Student: The target is the ribonuclease P protein component from Bacillales: MKKKNRIKKNEDFQQVFKKGKSIANRQFVIYTLHRAEEKEFRLGLSVSKKIGNAVTRNRVKRLVKQIFLEEKDFLSTGKDYIVIARKPAAELNYEEVRNSLFHLFKKARLLTKKKNGEK

The starting nanobody, numbered sequentially along its chain, is: EVQLVESGGGLVQPGGSLRLSCAASGFDFDDQIMSWVRQAPGKGLEWVATIDGDADYTDYVDSVKGRFTISRDNAKKSLYLQMNSLRAEDTAVYYCARGVPEDFPFAYRGQGTLVTVSS

Here is the predicted structure of the unmutated complex.
């Protein structure tokens, strides 16, 4: 995932946590904060040591990044997203992670009907 | 500024009930996932329950399932915990908090309210 699509600064994470909207299911929490000037989204990941060892945490991070990359053209832009993995996420395979994230994308109306960047 | 003020704690006999309240101000309460956490004497923080902004999702630690109910009133900017069938092991200081245990270490929590379950 390109650096322009990642939240890097701690202060930017803090603003999303402080001012953003949050939604959850059993496996994940998603915070979103609108950024009016931006054409693209940014993604931040929070996978605490509480959910597993480094191998497990890195695997969960990779799956979430993969799904955001795959849906890049259909995810709502001009937003910062922070995805927080909850303990049950540690046990999910790719399909289960995808289904769980899509449940939240739909609940929060984060999916567009047309490819981003088209007319 | 964010403020969370817990109330409703006290001394209760085993098998009894208490209702905890948390008054929230200084943020968009309706858009935030909220949790109850507790700290028994000499122990670390334990997550108890979580509710999302529209109250569509709730979750509980196994030890309180069927006995405790988390709820919220967005018009009053208030979070509640109905605690039934109380046990000695429920004795703790109870805190209202923004977010889930997998977030930052509950940076936004109140001062707590003491619940003592004793004969």
């Amino acid at each position: 995932m390109k650096k322009k699509n990642r939240i890097k600064k701690n202060e930017d994470f803090q603003q999303v946590f402080k001012k953003g909207k949050s939604i959850a299911n059993r496996q994940f929490v998603i915070y979103t904060l609108h950024r009016a000037e931006e054409k693209e989204f940014r993604l931040g990941l929070s996978v605490s040591k509480k959910i597993g060892n480094a191998v497990t945490r890195n695997r969960v991070k990779r799956l979430v990044k993969q799904i955001f990359l795959e849906e890049k053209d259909f995810l709502s832009t001009g937003k910062d997203y922070i995805v927080i993995a909850r303990k049950p996420a540690a046990e999910l395979n790719y399909e289960e992670v995808r289904n769980s994230l899509f449940h939240l994308f739909k609940k929060a109306r984060l999916l567009t009907k047309k490819k981003n960047g088209e007319k | 500024e964010v403020q969370l003020v817990e109330s409703g704690g006290g001394l209760v006999q085993p098998g009894g009930s208490l209702r905890l309240s948390c008054a929230a101000s200084g943020f968009d309460f309706d858009d935030q996932i909220m949790s109850w956490v507790r700290q028994a004497p000499g122990k670390g923080l334990e997550w108890v329950a979580t509710i999302d902004g529209d109250a569509d999702y709730t979750d509980y630690v196994d030890s309180v399932k069927g006995r405790f109910t988390i709820s919220r009133d967005n018009a009053k900017k208030s979070l509640y915990l109905q605690m039934n069938s109380l046990r000695a092991e429920d004795t703790a200081v109870y805190y209202c908090a923004r977010g889930v245990p997998e977030d930052f270490p509950f940076a936004y929590r109140g001062q707590g309210t003491l619940v003592t379950v004793s004969s």

Tutor: All structures and binding effects here are predictions from modelled interfaces, not measurements.

Student: In the binder, Ile33 touches target Ser22, Ile23, Ala24 and Val29, Asp52 salt-bridges target Lys107, and Asp103 meets target Tyr31 and Ile84. Where does I33N/D52Q/D103Y stand relative to the start?

Tutor: Behind it in predicted binding, with no reliable pose, so the start remains the working design. Lost hydrophobic packing may contribute, but the swaps cannot be separated.

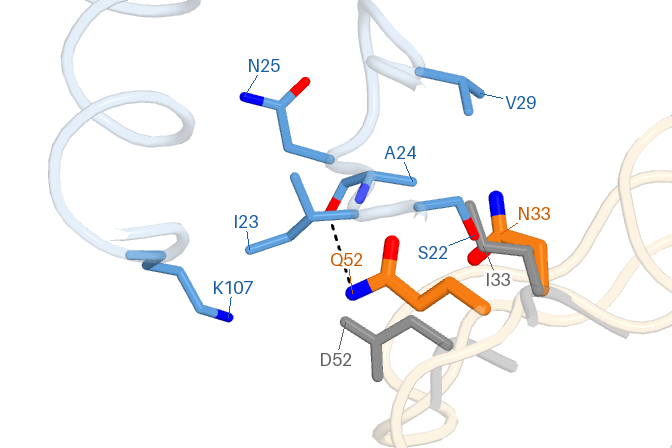
I33N/D52Q near target Ser22, Ala24 and Lys107, with old side chains gray, new ones orange and target residues blue. Dashes in these pictures mark polar contacts in a single prediction; some don't hold up in repeat predictions, and the text doesn't count them.

Student: Binder Thr50, in CDR2, has no stable target contact. Does T50N hurt binding?

Tutor: Yes, it is predicted to hurt, and the binder's placement becomes uncertain. The contacts do not explain why.

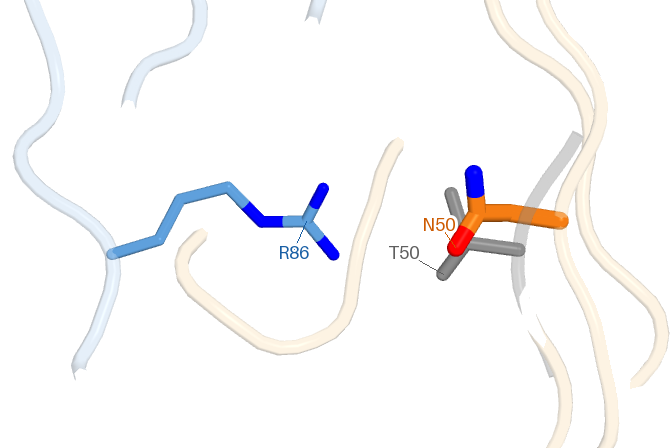
T50N with target Arg86.

Student: In CDR3, Arg98 hydrogen-bonds to the target backbone at Phe17 and Lys18, while Phe104 grazes target Gln14 and Phe17. Is R98D/F104M likely to be stickier?

Tutor: No, it is predicted to be far less sticky, without a dependable pose. Aspartate cannot donate arginine's hydrogen bonds, which may be part of the cost.

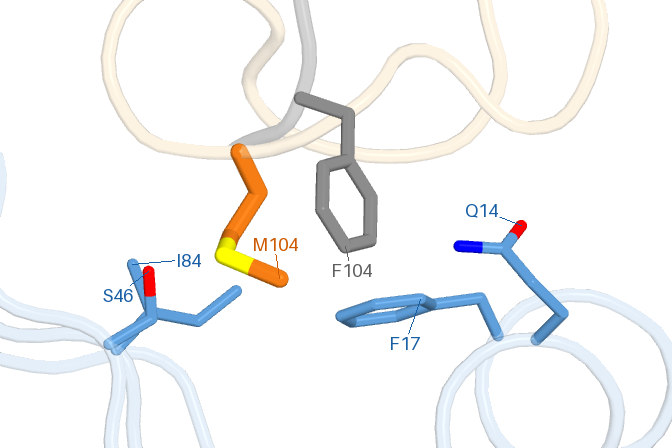
F104M with target Gln14, Phe17, Ser46 and Ile84.

Student: Binder Glu102 salt-bridges target Arg86 and hydrogen-bonds to the target's Lys87 backbone. Does E102R/F104A, which also removes that grazing ring, make a weaker binder?

Tutor: Yes, weaker by prediction, with no clear pose. Facing Arg86 with another positive charge is a plausible cause.

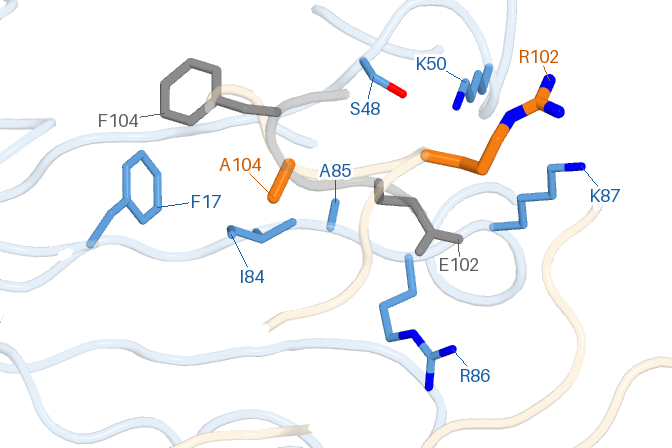
E102R/F104A laid onto the earlier pose, with target Phe17, Arg86 and Lys87.

Student: I33S/D52W/F104L replaces the binder residues by target Ala24, Lys107 and Phe17, respectively. Does it leave affinity intact?

Tutor: No, computed affinity drops sharply, and no convincing pose emerges. Serine offers less hydrophobic surface and tryptophan may crowd the site, but neither is tested alone.

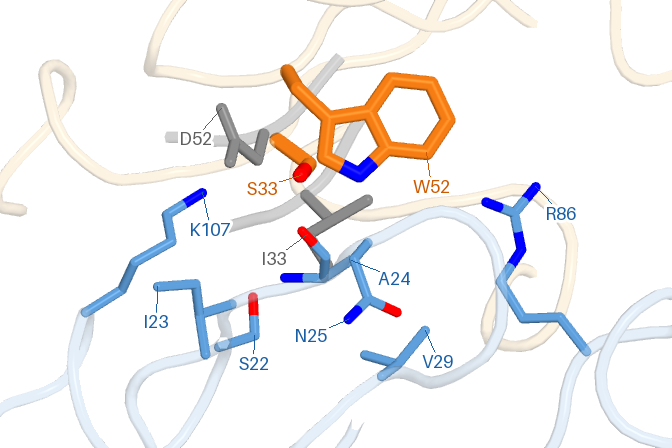
I33S/D52W with target Ile23, Ala24, Val29 and Lys107.

Student: Binder Tyr57 lies against target Ala24, Asn25 and Arg26 and hydrogen-bonds to Arg86. Where does I33G/Y57D, which also strips away Ile33's side chain, stand?

Tutor: Far behind the working design in the predictions, with its placement unresolved. Losing both side chains that cover Ala24 probably leaves that patch poorly packed.

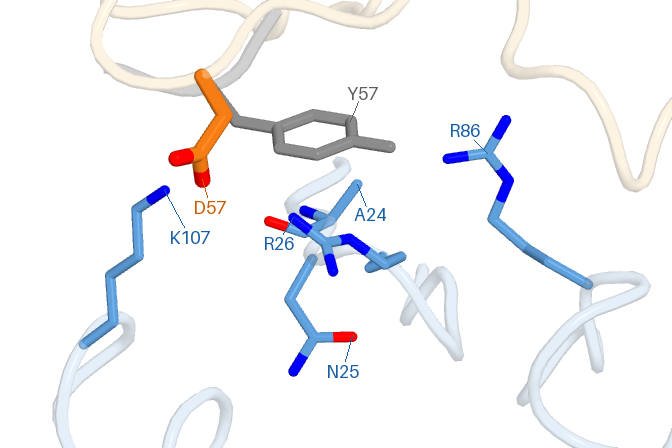
Y57D laid onto the earlier pose, with target Ala24, Asn25 and Arg26.

Student: Binder Gln32, in CDR1, hydrogen-bonds to the target's Gly20 backbone, and Glu102 pairs with target Arg86. Does Q32H/E102V hurt?

Tutor: Yes, modelled binding suffers, and the pose is uncertain. Valine cannot form the salt bridge, though histidine may share the blame.

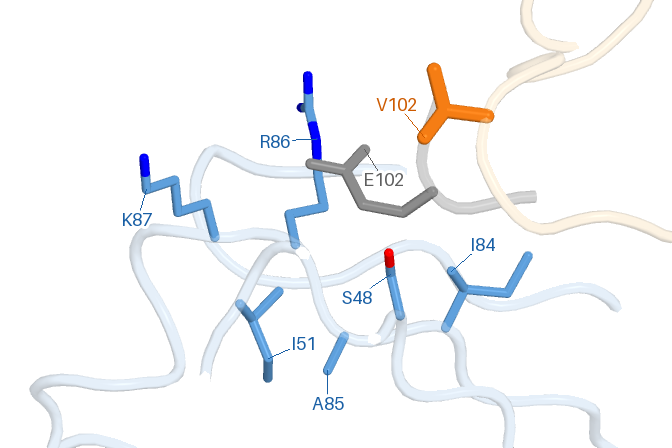
E102V with target Ile84, Arg86 and Lys87.

Student: Is I33H/E102N, which again alters the partners of target Ala24 and Arg86, likely to be stickier?

Tutor: No, it is expected to be much less sticky and has no trustworthy pose. Histidine may fit poorly where isoleucine sits, and asparagine lacks the negative charge.

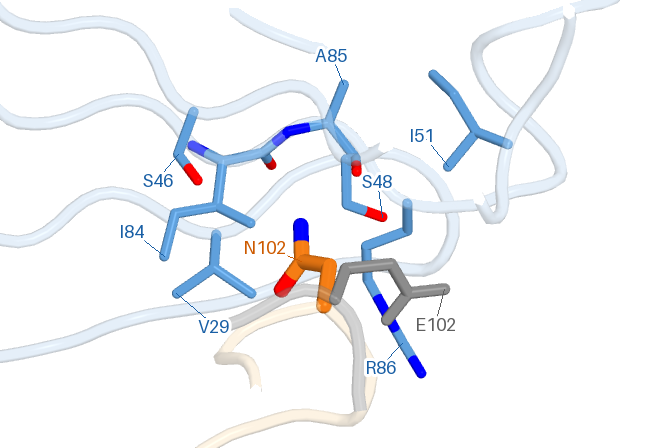
E102N laid onto the earlier pose, with target Ile84, Ala85 and Arg86.

Student: Does D52G, removing a salt bridge to target Lys107, weaken the binder?

Tutor: It is predicted to be about equivalent, so the working design is still the start. Glycine makes no lasting contact. Binder Asp103 shifts its hydrogen bond from target Tyr31 to Ser46, and Glu102 loses its bond to target Lys87. Binder Asp56 also pairs with Lys107, which may make Asp52 dispensable.

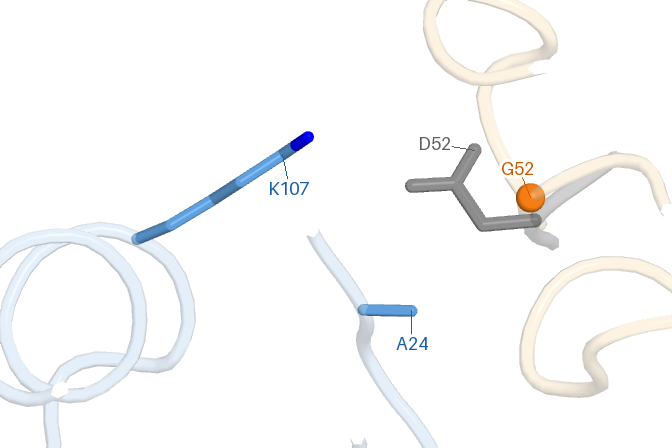
D52G with target Ala24 and Lys107.

Student: E102H/D103S removes the binder's acids facing target Arg86 and Tyr31. Where does this mutant stand?

Tutor: Behind the working design in computed binding, with no reliable placement. The missing Arg86 salt bridge is again a suspect.

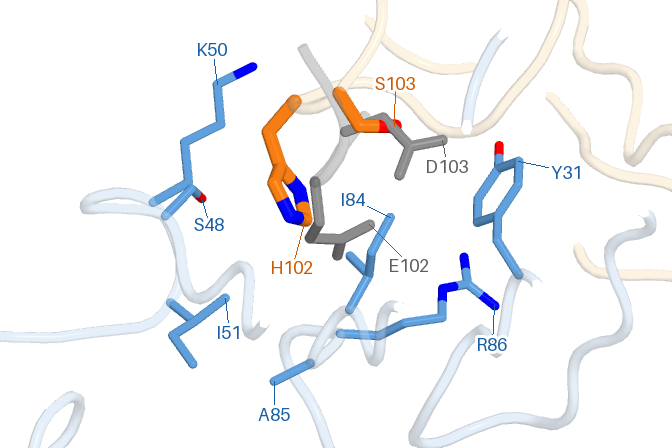
E102H/D103S laid onto the earlier pose, with target Tyr31, Ile84 and Arg86.

Student: Binder Asp31 rests on target Lys21 and bonds backbone to backbone with Ser22. Does D31H/Y57D, which also takes the ring off target Ala24, hurt binding?

Tutor: Yes, the predicted loss is large, and the pose is unclear. Both Y57D mutants fare badly, suggesting that a short acid poorly replaces the ring, although each carries another swap.

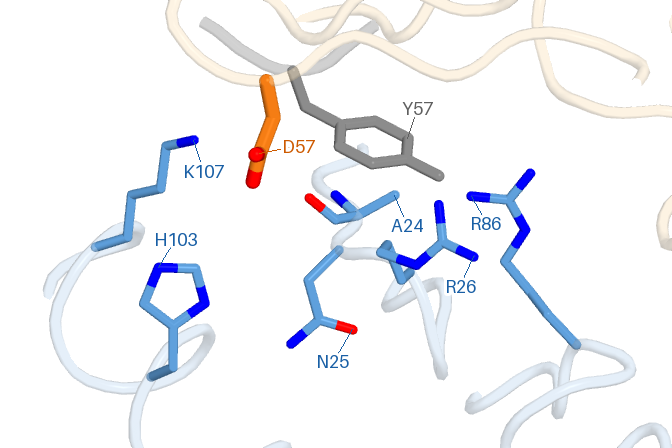
Y57D with target Ala24, Asn25, Arg26 and Arg86.

Student: Is Y57L/R98G likely to be stickier? It replaces that ring and the arginine holding the target backbone at Phe17 and Lys18.

Tutor: No, less sticky by prediction, with no settled pose. Glycine cannot supply arginine's side-chain bonds, and leucine may cover less surface than a ring.

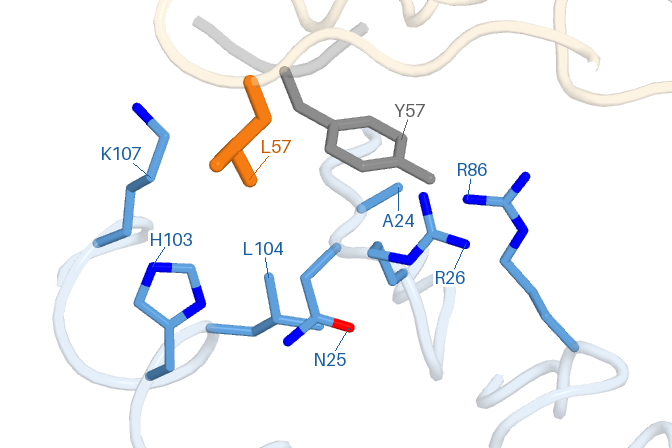
Y57L with target Ala24, Asn25, Arg26 and Arg86.

Student: Binder Asp103 hydrogen-bonds to target Tyr31 and leans on Ile84. Does D103R leave affinity unchanged?

Tutor: No, predicted affinity rises greatly, and this mutant becomes the working design. Arg103 gives up the Tyr31 bond and lies against target Phe17 and Ile84. Binder Glu102 gains contact with Ile84 but loses its bond to target Lys87, and binder Ile33 leaves target Val29. Arginine's long chain and flat, charged tip probably suit this aromatic, hydrophobic patch better than a short acid does.

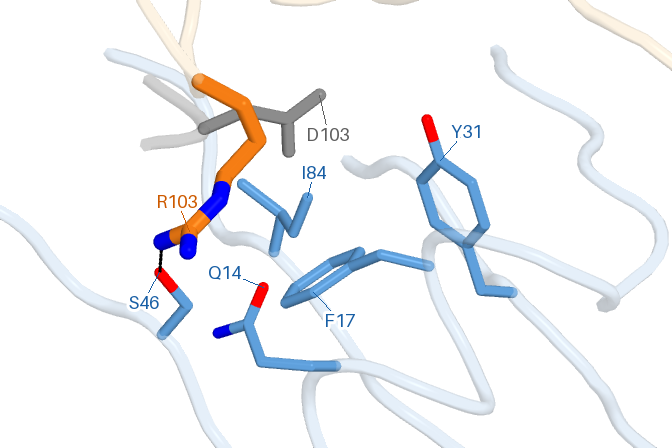
D103R with target Phe17, Tyr31, Ser46 and Ile84.

Student: Binder Asp28 has no persistent contact, while Tyr57 covers target Ala24 to Arg26 and hydrogen-bonds to Arg86. Does D28T/Y57F make a weaker binder?

Tutor: It is predicted to be stronger, in fact, and both swaps are kept. Phe57 covers the same patch and now presses against Arg86 without the hydrogen bond, so the ring seems to matter more than the hydroxyl. Thr28 makes no steady contact but could still contribute.

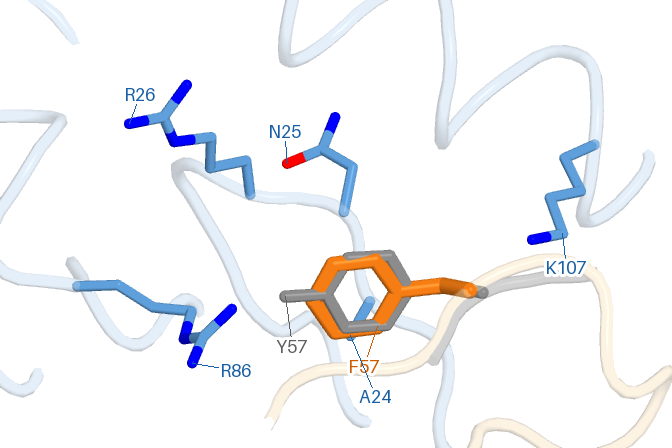
Y57F with target Ala24, Asn25, Arg26 and Arg86.

Student: Pro105, Phe106 and Ala107 in CDR3 have no consistent target contacts. Does P105E/F106Y/A107L leave affinity where it is?

Tutor: No, computed affinity increases, and all three swaps join the working design. Tyr106 settles against target Gln14 and Phe17, and binder Arg103 gains a hydrogen bond to target Ser46. The added packing may explain the gain, though Glu105 and Leu107, without steady contacts themselves, might help by reshaping the loop.

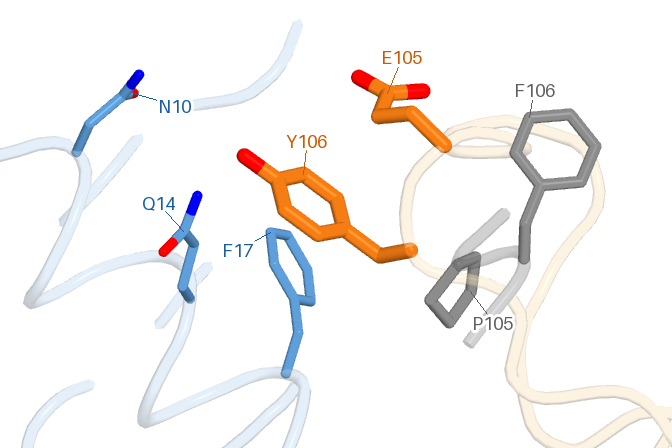
P105E/F106Y with target Asn10, Gln14 and Phe17, the old binder laid onto the new pose.

Student: Binder Asp54 now salt-bridges target Lys107, Arg103 meets target Phe17 and Ser46, and Tyr106 covers target Gln14 and Phe17. Where does D54E/R103Q/Y106S stand?

Tutor: Far behind the working design in predicted binding, so it is dropped. The pose shifts, and Glu54 and Ser106 hold no stable contacts. Binder Asp56 loses its Lys107 salt bridge, and Phe57 leaves target Arg26 and Arg86. Gln103 touches target Phe17, Tyr31 and Ile84 and hydrogen-bonds to Tyr31 and Ser46, while binder Gln32 and Glu102 gain bonds to the target backbone. Apparently these cannot offset the lost ring packing and charge pairs.

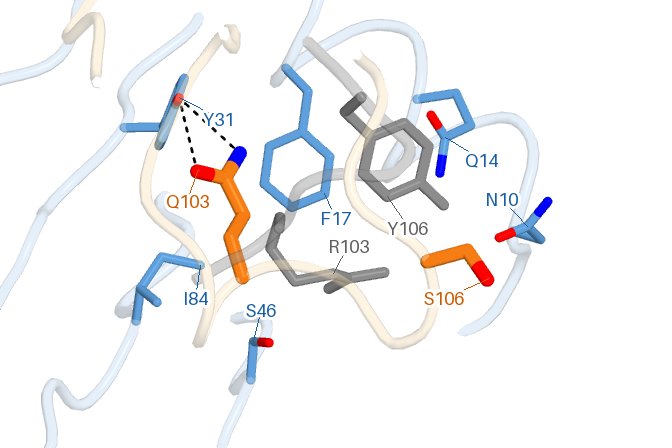
R103Q/Y106S with target Gln14, Phe17, Tyr31, Ser46 and Ile84.

Student: Which design is best overall?

Tutor: D28T/Y57F/D103R/P105E/F106Y/A107L, which has a confidently modelled interface and is predicted to bind far better than the start: EVQLVESGGGLVQPGGSLRLSCAASGFTFDDQIMSWVRQAPGKGLEWVATIDGDADFTDYVDSVKGRFTISRDNAKKSLYLQMNSLRAEDTAVYYCARGVPERFEYLYRGQGTLVTVSS

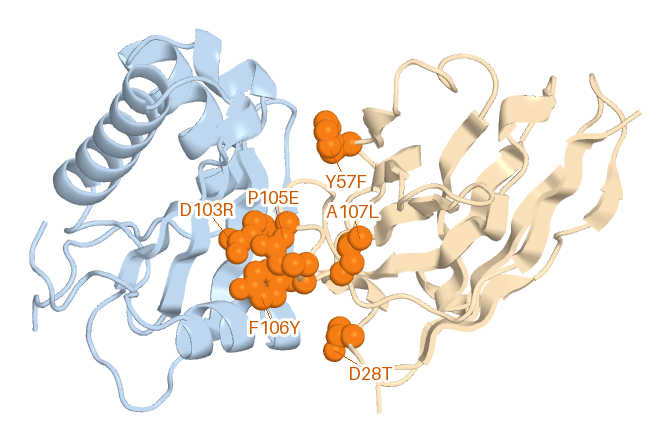
The final complex, with the target pale blue, the binder pale orange and side chains that differ from the start as orange spheres.

Student: What does this target want from a binder?

Tutor: The predictions favor large side chains around target Phe17: arginine at binder position 103, the only gain traced to a single swap, and tyrosine at 106. They also favor hydrophobic cover around target Ala24, from binder Ile33 and Phe57.

Acids suit the target's exposed positive charges. Binder Asp59 and Glu102 pair with Arg86, and Asp52, Asp54 and Asp56 surround Lys107, though Asp52 appears dispensable in the starting design. Binder Asp31, Gln32 and Arg98 hold the target backbone, while Val100 touches target Val29.

The predictions argue against asparagine at 50 and, less certainly because those swaps come in combinations, against small or polar residues at 33, aspartate at 57, and losing Arg98, Glu102 or the ring at 106.